Target, DUF971 domain-containing protein from Chlamydiota bacterium (possibly a single domain of it): MKEILLEMRQIGATTIELTYSDGVIKKLHLETVQKNCGCTRCKGGQAVAHPGVSVSKVSTVGRFGLKFYFLKGCQQGIYGHKQLRDIPCDF

Starting nanobody, numbered sequentially along the chain: QVQLVESGGGPVEAGGSLRLSCAASGRTSDLKLMAWFRQAPGKEREFLSVLLWSSGKTSIADSVKGRFTMSRDPAKITVYLQMNGLKPEDTAVYYCAAILRGTIPRSGGPKGWGDWGQGTQVTVSS

Structure prediction before any mutation:
């Protein structure tokens, strides 16, 4: 993916905004991000996305993606940049 | 709404340099992104570079990487496009564009940008 994440902002207790280098701005509920976890447990049908879930922080993982430190639910929390960009905006 | 005024265009010889400026006024406290585009005759607007207003972080299109750089002066609420090693293929009208906080941009590309300047002509002679 050639588009670069310029900024991630928590714009509410349970919402984030991702700003990309081509001007795309993606607004997501953190529950929606959690629903998209690709870890083995979540892919095996054990995905648990909590309504109204929040994070303690979000950090970069090299050039691959973002680590979401969810307060509840799946703790595998690493999401690729292309994966995140491909999630449809919630609002 | 933000008003954008480009300047610094003009004729230049191949291999030469120019610095374009884009001054913003109006709802400048709401600036989120500023960008440079260009449009050659008969072609669609081409994205060149973007700047995140909060930090000054920039990204530049592969087609001009190494030759063009974007920067800002936050006190003047102005962005710049430094263009080096100019080629006849760089001949175009150069546009400044902005996205304000609270807008809902659609997809990437020119359609997602809400505020545009009138453009400044750059003409590169061989």
């Amino acid at each position: 993916m050639k588009e670069i994440l310029l900024e991630m902002r928590q714009i509410g207790a349970t919402t984030i905004e991702l700003t990309y280098s081509d001007g795309v701005i993606k607004k997501l509920h953190l529950e929606t991000v959690q629903k998209n976890c690709g870890c083995t447990r979540c892919k095996g049908g054990q995905a648990v996305a909590h309504p109204g879930v929040s994070v303690s922080k979000v950090s970069t993982v090299g050039r691959f993606g973002l680590k979401f430190y969810f307060l509840k639910g799946c703790q595998q929390g690493i999401y690729g940049h292309k994966q995140l960009r491909d999630i449809p905006c919630d609002f | 709404q933000v008003q954008l005024v480009e300047s610094g265009g003009g004729p230049v010889e191949a291999g030469g340099s120019l610095r374009l400026s884009c001054a913003a006024s109006g709802r400048t406290s709401d600036l989120k992104l500023m960008a440079w585009f260009r449009q050659a005759p008969g072609k669609e607007r081409e994205f060149l570079s973007v700047l995140l207003w909060s930090s000054g972080k920039t990204s530049i299109a592969d087609s001009v990487k190494g030759r063009f750089t974007m920067s800002r002066d936050p006190a003047k609420i102005t962005v710049y496009l430094q263009m080096n090693g100019l080629k006849p293929e760089d001949t175009a009208v150069y546009y400044c564009a902005a996205i304000l906080r609270g807008t809902i941009p659609r997809s990437g590309g020119p359609k997602g940008w809400g505020d545009w300047g009138q453009g400044t002509q750059v003409t590169v002679s061989s």

All structures and binding outcomes below are computed predictions rather than measurements.

## Trial 1

With L33Q+L52A, the binder's predicted hold on the target loosens sharply relative to the starting design, the initial reference. In the reference, L33 in CDR1 rests against target T19 and G23, and L52 in CDR2 against target L6 and E7. The variant cannot be placed reliably, possibly because both mutations remove nonpolar surface.

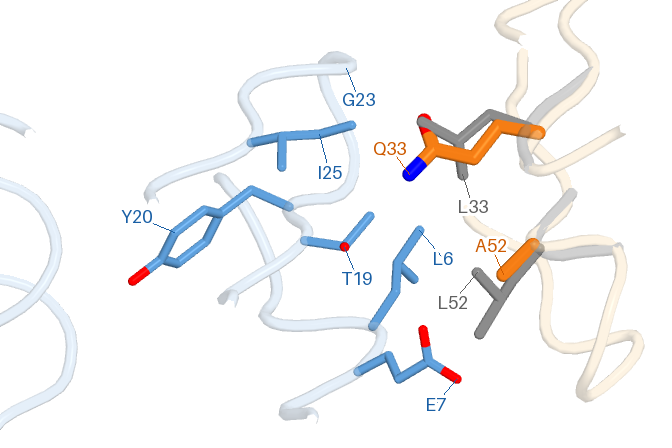
L33Q+L52A overlaid on the reference pose, with old side chains gray, new ones orange, and target residues including L6, E7, T19 and G23 blue. The close-ups each come from a single predicted structure, whose polar contacts are dashed; a bond that most other predictions lack is treated as absent in the text.

## Trial 2

I104G+P105T in CDR3 is a predicted improvement and becomes the reference. P105 lies against target I25, whereas T105 forms a backbone-to-backbone hydrogen bond with it. Replacing proline frees an amide hydrogen, which may let the loop pair with this target strand. G104 grazes target I25, where I104 had no stable contact, and binder R106 now meets target C89. The two mutations' contributions are not separable.

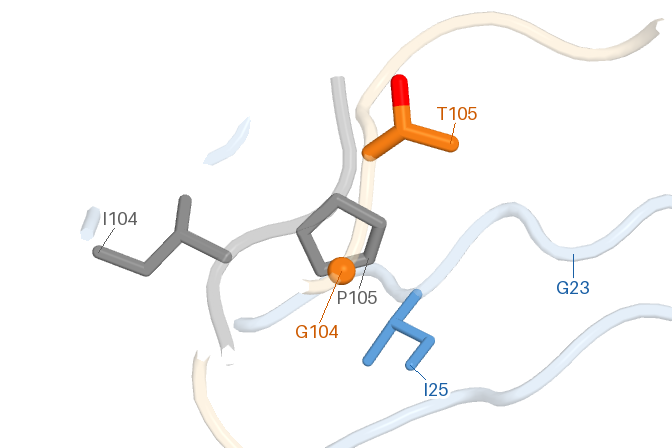
I104G+P105T with target G23 and I25.

## Trial 3

The variant carrying L52I+G108N is predicted to bind much more loosely. L52 normally contacts target L6 and E7, while G108 in CDR3 skims target D22 and V24. No dependable pose emerges. Branching near the backbone at 52 or added bulk at 108 could each disturb the fit.

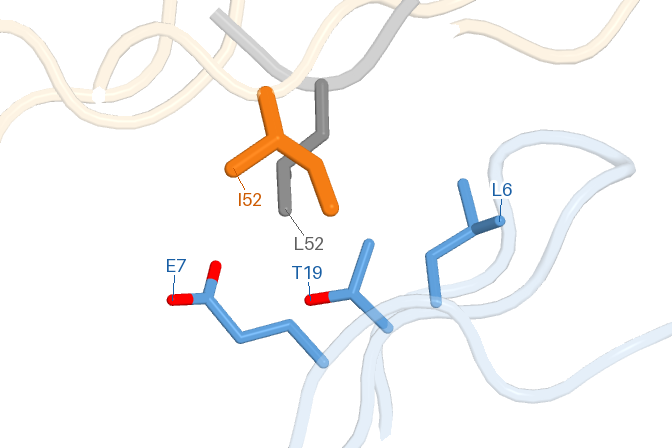
L52I with target L6, E7 and T19.

## Trial 4

Swapping in I99S is expected to leave a weaker binder. I99 in CDR3 covers target G23, whereas serine only brushes target I25. Binder T105 gains hydrogen bonds to the backbone of target G23 and I25, but these apparently do not compensate. Glycine leaves the target backbone exposed, and isoleucine probably fills the space above it better.

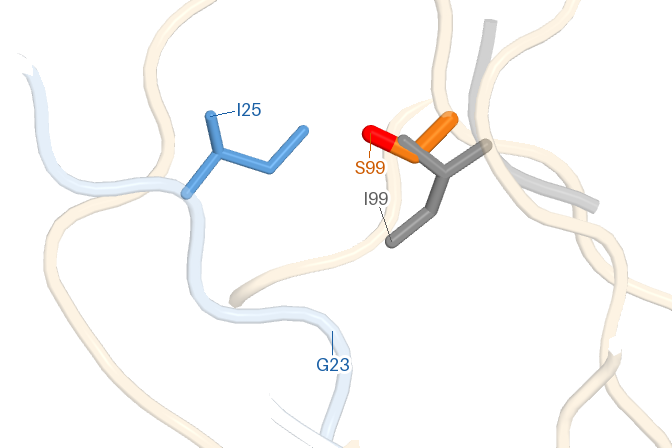
I99S with target G23 and I25.

## Trial 5

K32L+R106E+W113F improves predicted binding and is carried forward. In CDR1, K32 forms salt bridges with target E7 and E17 but sits near the like charge of target R9. L32 keeps the contact with target T19 and adds I25, while binder R101 takes over the salt bridges and lies against target R9.

In CDR3, E106 retains the contact with target C89, adding a hydrogen bond to its backbone and a salt bridge with target K26. F113 covers target G23 as tryptophan did. Binder L33 loses target G23, and binder V50 loses target L6. Better charge matching plausibly contributes, although no mutation is isolated.

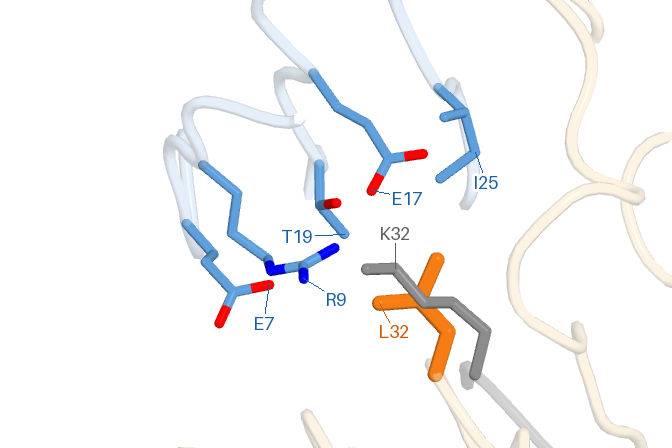
K32L with target E7, R9, E17, T19 and I25.

## Trial 6

The prediction for K57W+G108L+G109Y is a large loss. In the reference, K57 in CDR2 leans on target L6, G108 lies lightly against target D22 and V24, and G109 bonds backbone to backbone with target D22. The variant's placement is uncertain. Large side chains on both glycines may crowd this close approach, though W57 could also interfere.

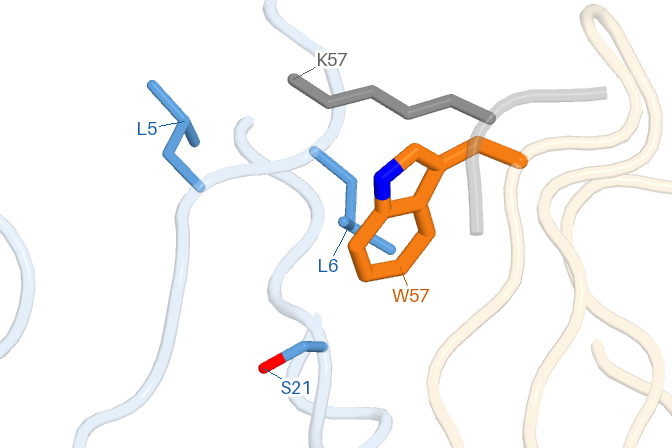
K57W with target L5, L6 and S21.

## Trial 7

With I99L+R101N+G109L, the modelled hold weakens greatly. These CDR3 positions supply the contact with target G23, the salt bridges with target E7 and E17, and the backbone bond with target D22, respectively. Asparagine cannot form salt bridges and leucine restricts the backbone more than glycine, but without a credible pose the cause remains open.

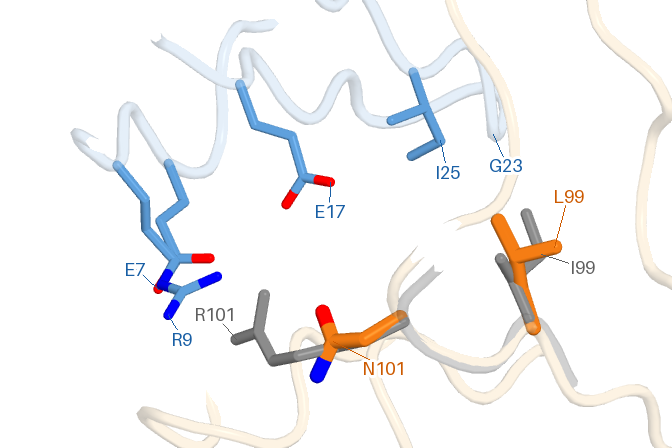
I99L+R101N overlaid on the reference pose, with target E7, R9, E17, G23 and I25.

## Trial 8

L32P+R101Y+S107A is a severe predicted impairment. The mutations replace L32 against target T19 and I25, R101 beside target E7 and E17, and S107 in CDR3, which grazes target G23 and V24. No trustworthy complex results. Proline may distort CDR1, and tyrosine offers the acidic residues no positive charge.

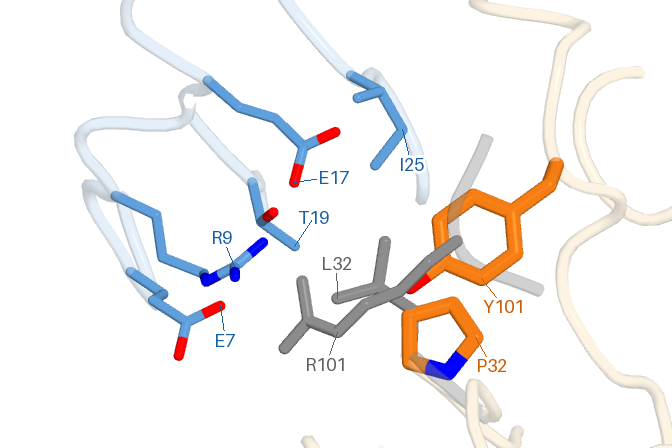
L32P+R101Y overlaid on the reference pose, with target E7, R9, E17, T19 and I25.

## Trial 9

With L32Y+K57R+T58S, the binder is predicted to bind more loosely. Y32 keeps leucine's contacts and adds hydrogen bonds to target E7 and T19. R57 stays against target L6 and bonds to its backbone, while neither residue at 58 makes lasting contact. Binder F47 gains target D22, and binder I99 shifts from target G23 to I25. However, binder S54 and R101 lose their hydrogen bond and salt bridge with target E7, suggesting that tyrosine displaces more useful partners.

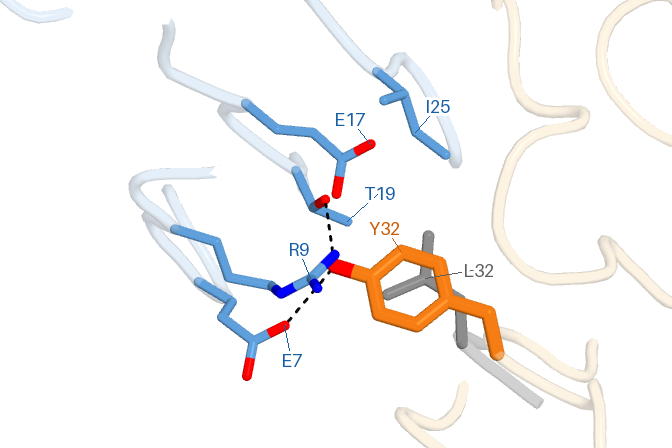
L32Y with target E7, R9, E17, T19 and I25.

## Trial 10

Introducing V50R+S107T is expected to leave a much weaker binder. V50 in CDR2 sits against target S21, and S107 has only glancing contact with target G23 and V24. The variant has no well-defined pose. A long, charged arginine may not fit valine's space, though threonine could also contribute.

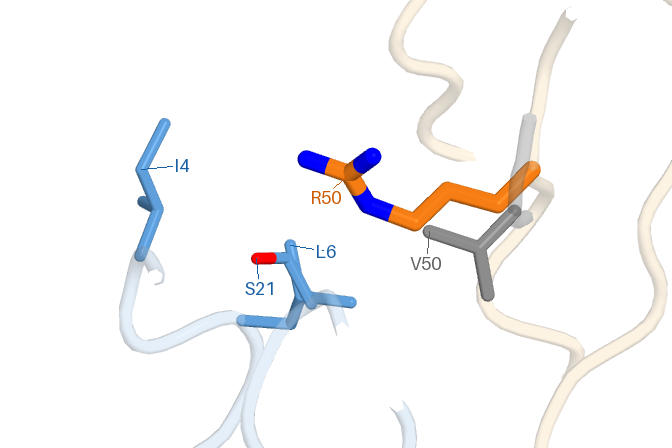
V50R with target I4, L6 and S21.

## Trial 11

E106F greatly impairs predicted binding and leaves the pose unresolved. Phenylalanine can reproduce neither glutamate's salt bridge with target K26 nor a side-chain hydrogen bond to target C89. Arginine is tolerated in earlier designs, so losing the salt bridge is probably only part of the explanation. A rigid, nonpolar ring may suit this site poorly.

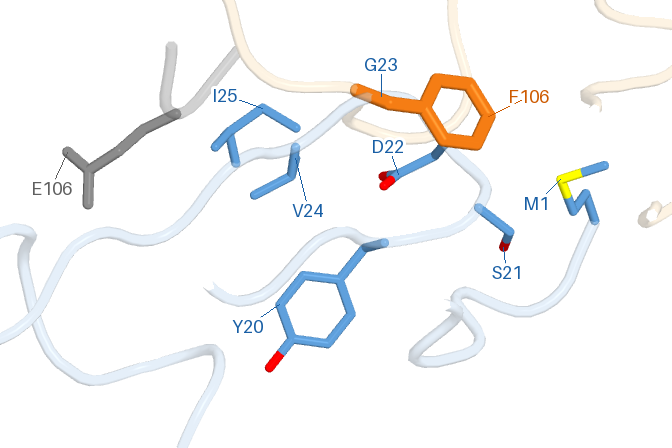
E106F overlaid on the reference pose, with target residues including G23, V24 and I25.

## Trial 12

The computed result for L33V+I99L+T105K is a large loss. In the reference, L33 meets target T19, I99 covers target G23, and T105 pairs with the backbone of target I25. No reliable pose is found. Lysine could in principle keep that pairing and the other mutations are conservative, so the contacts do not explain the size of the effect.

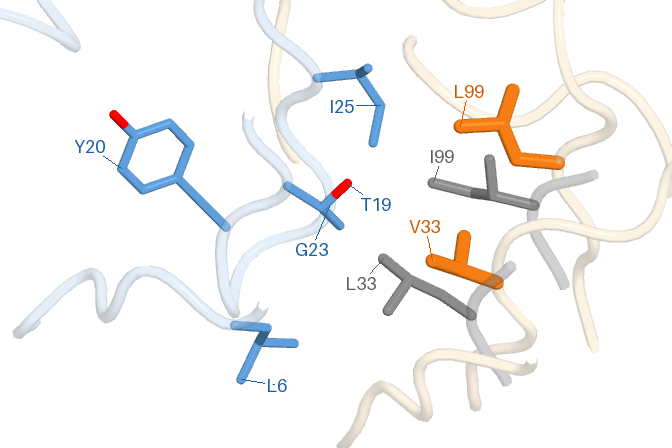
L33V+I99L with target L6, T19, Y20, G23 and I25.

## Trial 13

With S54R+G108A+F113W, the predicted hold stays about the same, and the reference is retained. In CDR2, R54 turns serine's hydrogen bond with target E7 into a salt bridge, but also presses against the positive target R9. A108 keeps glycine's light contacts and grazes target R85, while W113 still covers target G23. Binder G109 loses its backbone bond with target D22. Gains and losses may cancel.

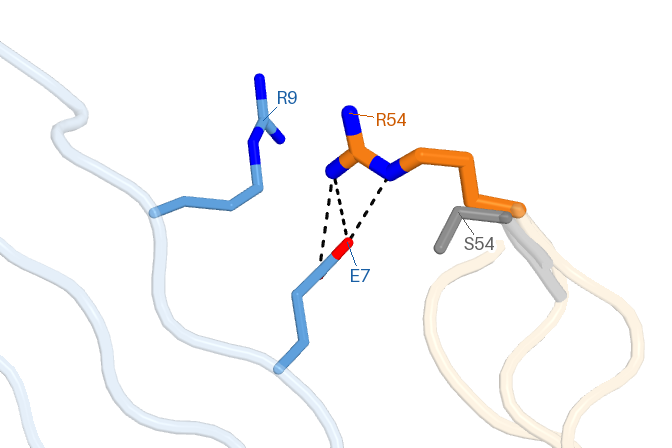
S54R with target E7 and R9.

## Trial 14

I99Y+G109S is a major predicted impairment, with no convincing pose. Tyrosine may be too large for isoleucine's place over target G23. Serine may also disfavor the conformation in which G109 bonds to target D22.

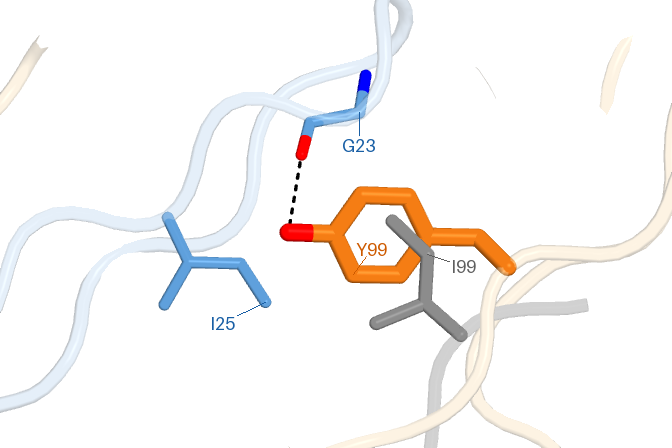
I99Y with target G23 and I25.

## Trial 15

The variant with S59L+E106F+G108Y is predicted to bind far more loosely and cannot be positioned with confidence. In the reference, S59 in CDR2 skims target M1, I4 and S21, and G108 skims target D22 and V24. E106F removes the partner of target K26 and causes a large loss alone, so little can be inferred about the other mutations.

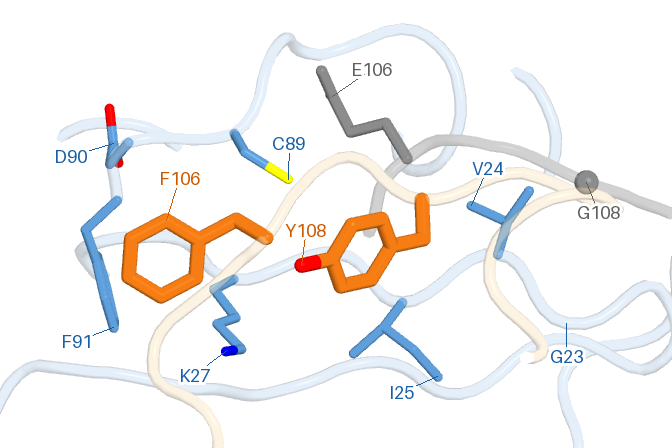
E106F+G108Y overlaid on the reference pose, with target residues including V24, I25, K27 and C89.

## Trial 16

Swapping in R101S is expected to leave a weaker binder. Arginine forms salt bridges with target E7 and E17 and lies along target R9, whereas serine makes no persistent contact. Arginine's reach and charge appear to outweigh any repulsion from target R9.

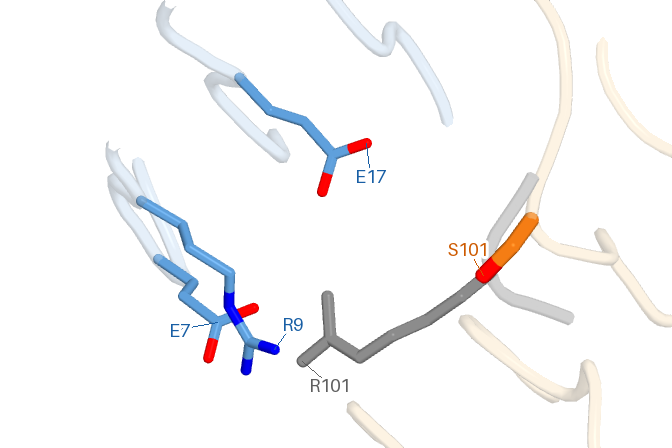
R101S with target E7, R9 and E17.

## Trial 17

P110E improves predicted binding and becomes the reference. Neither residue at this CDR3 position contacts the target steadily. In the binder framework, F47 gains contact with target D22, and K65 approaches the like charge of target K2. These contacts do not clearly explain the gain, which may reflect a change in loop conformation.

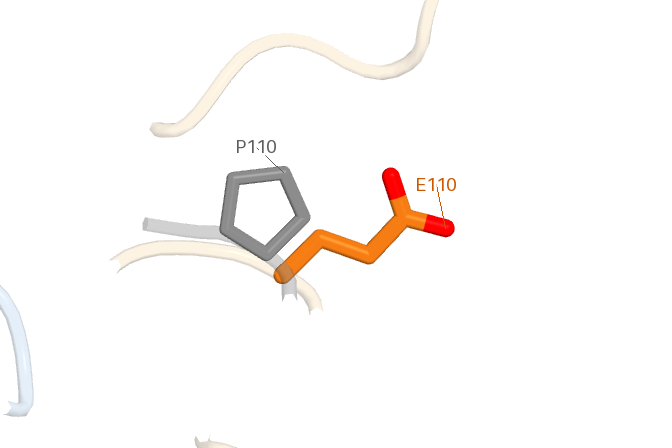
P110E, with no target residue close enough to be drawn.

## Design preferences

The best design carries K32L+I104G+P105T+R106E+P110E+W113F. It is predicted to bind far better than the starting nanobody, with a confidently modelled interface.

Final sequence: QVQLVESGGGPVEAGGSLRLSCAASGRTSDLLLMAWFRQAPGKEREFLSVLLWSSGKTSIADSVKGRFTMSRDPAKITVYLQMNGLKPEDTAVYYCAAILRGTGTESGGEKGFGDWGQGTQVTVSS

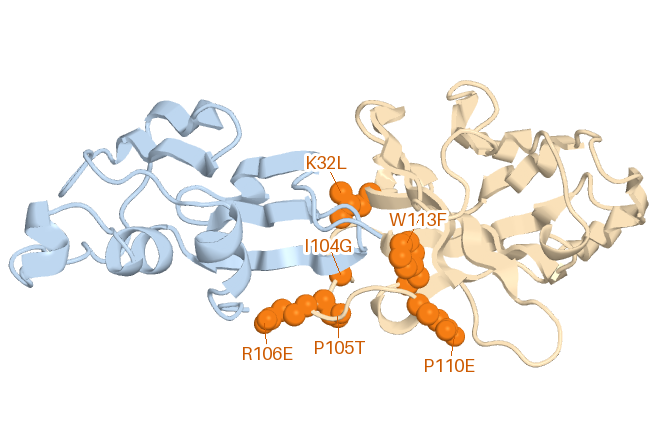
The final complex, with the target pale blue, the binder pale orange and mutated side chains as orange spheres.

The predictions favor nonpolar coverage of the target's exposed strands. Binder L32 and L33 cover target T19, with L32 also reaching I25. Binder L52 and the long chain of K57 meet target L6, while F47 and V50 rest near target M1, S21 and D22. Target G23 suits isoleucine at binder position 99 and an aromatic ring at 113.

In CDR3, the models favor backbone pairing of T105 with target I25 and G109 with target D22, plus glutamate at 106 for target K26 and C89. Binder S54 supplies a hydrogen bond to target E7. Arginine is preferred at 101, although the final model shows it against target R9 without the earlier salt bridges. Glutamate is preferred over proline at 110, probably through an indirect effect.

The clearest substitutions to avoid are serine at binder positions 99 or 101 and phenylalanine at 106. The predictions also disfavor replacing L33, V50, L52 or G109, or exceeding alanine's size at 108, though that evidence comes only from combined mutations.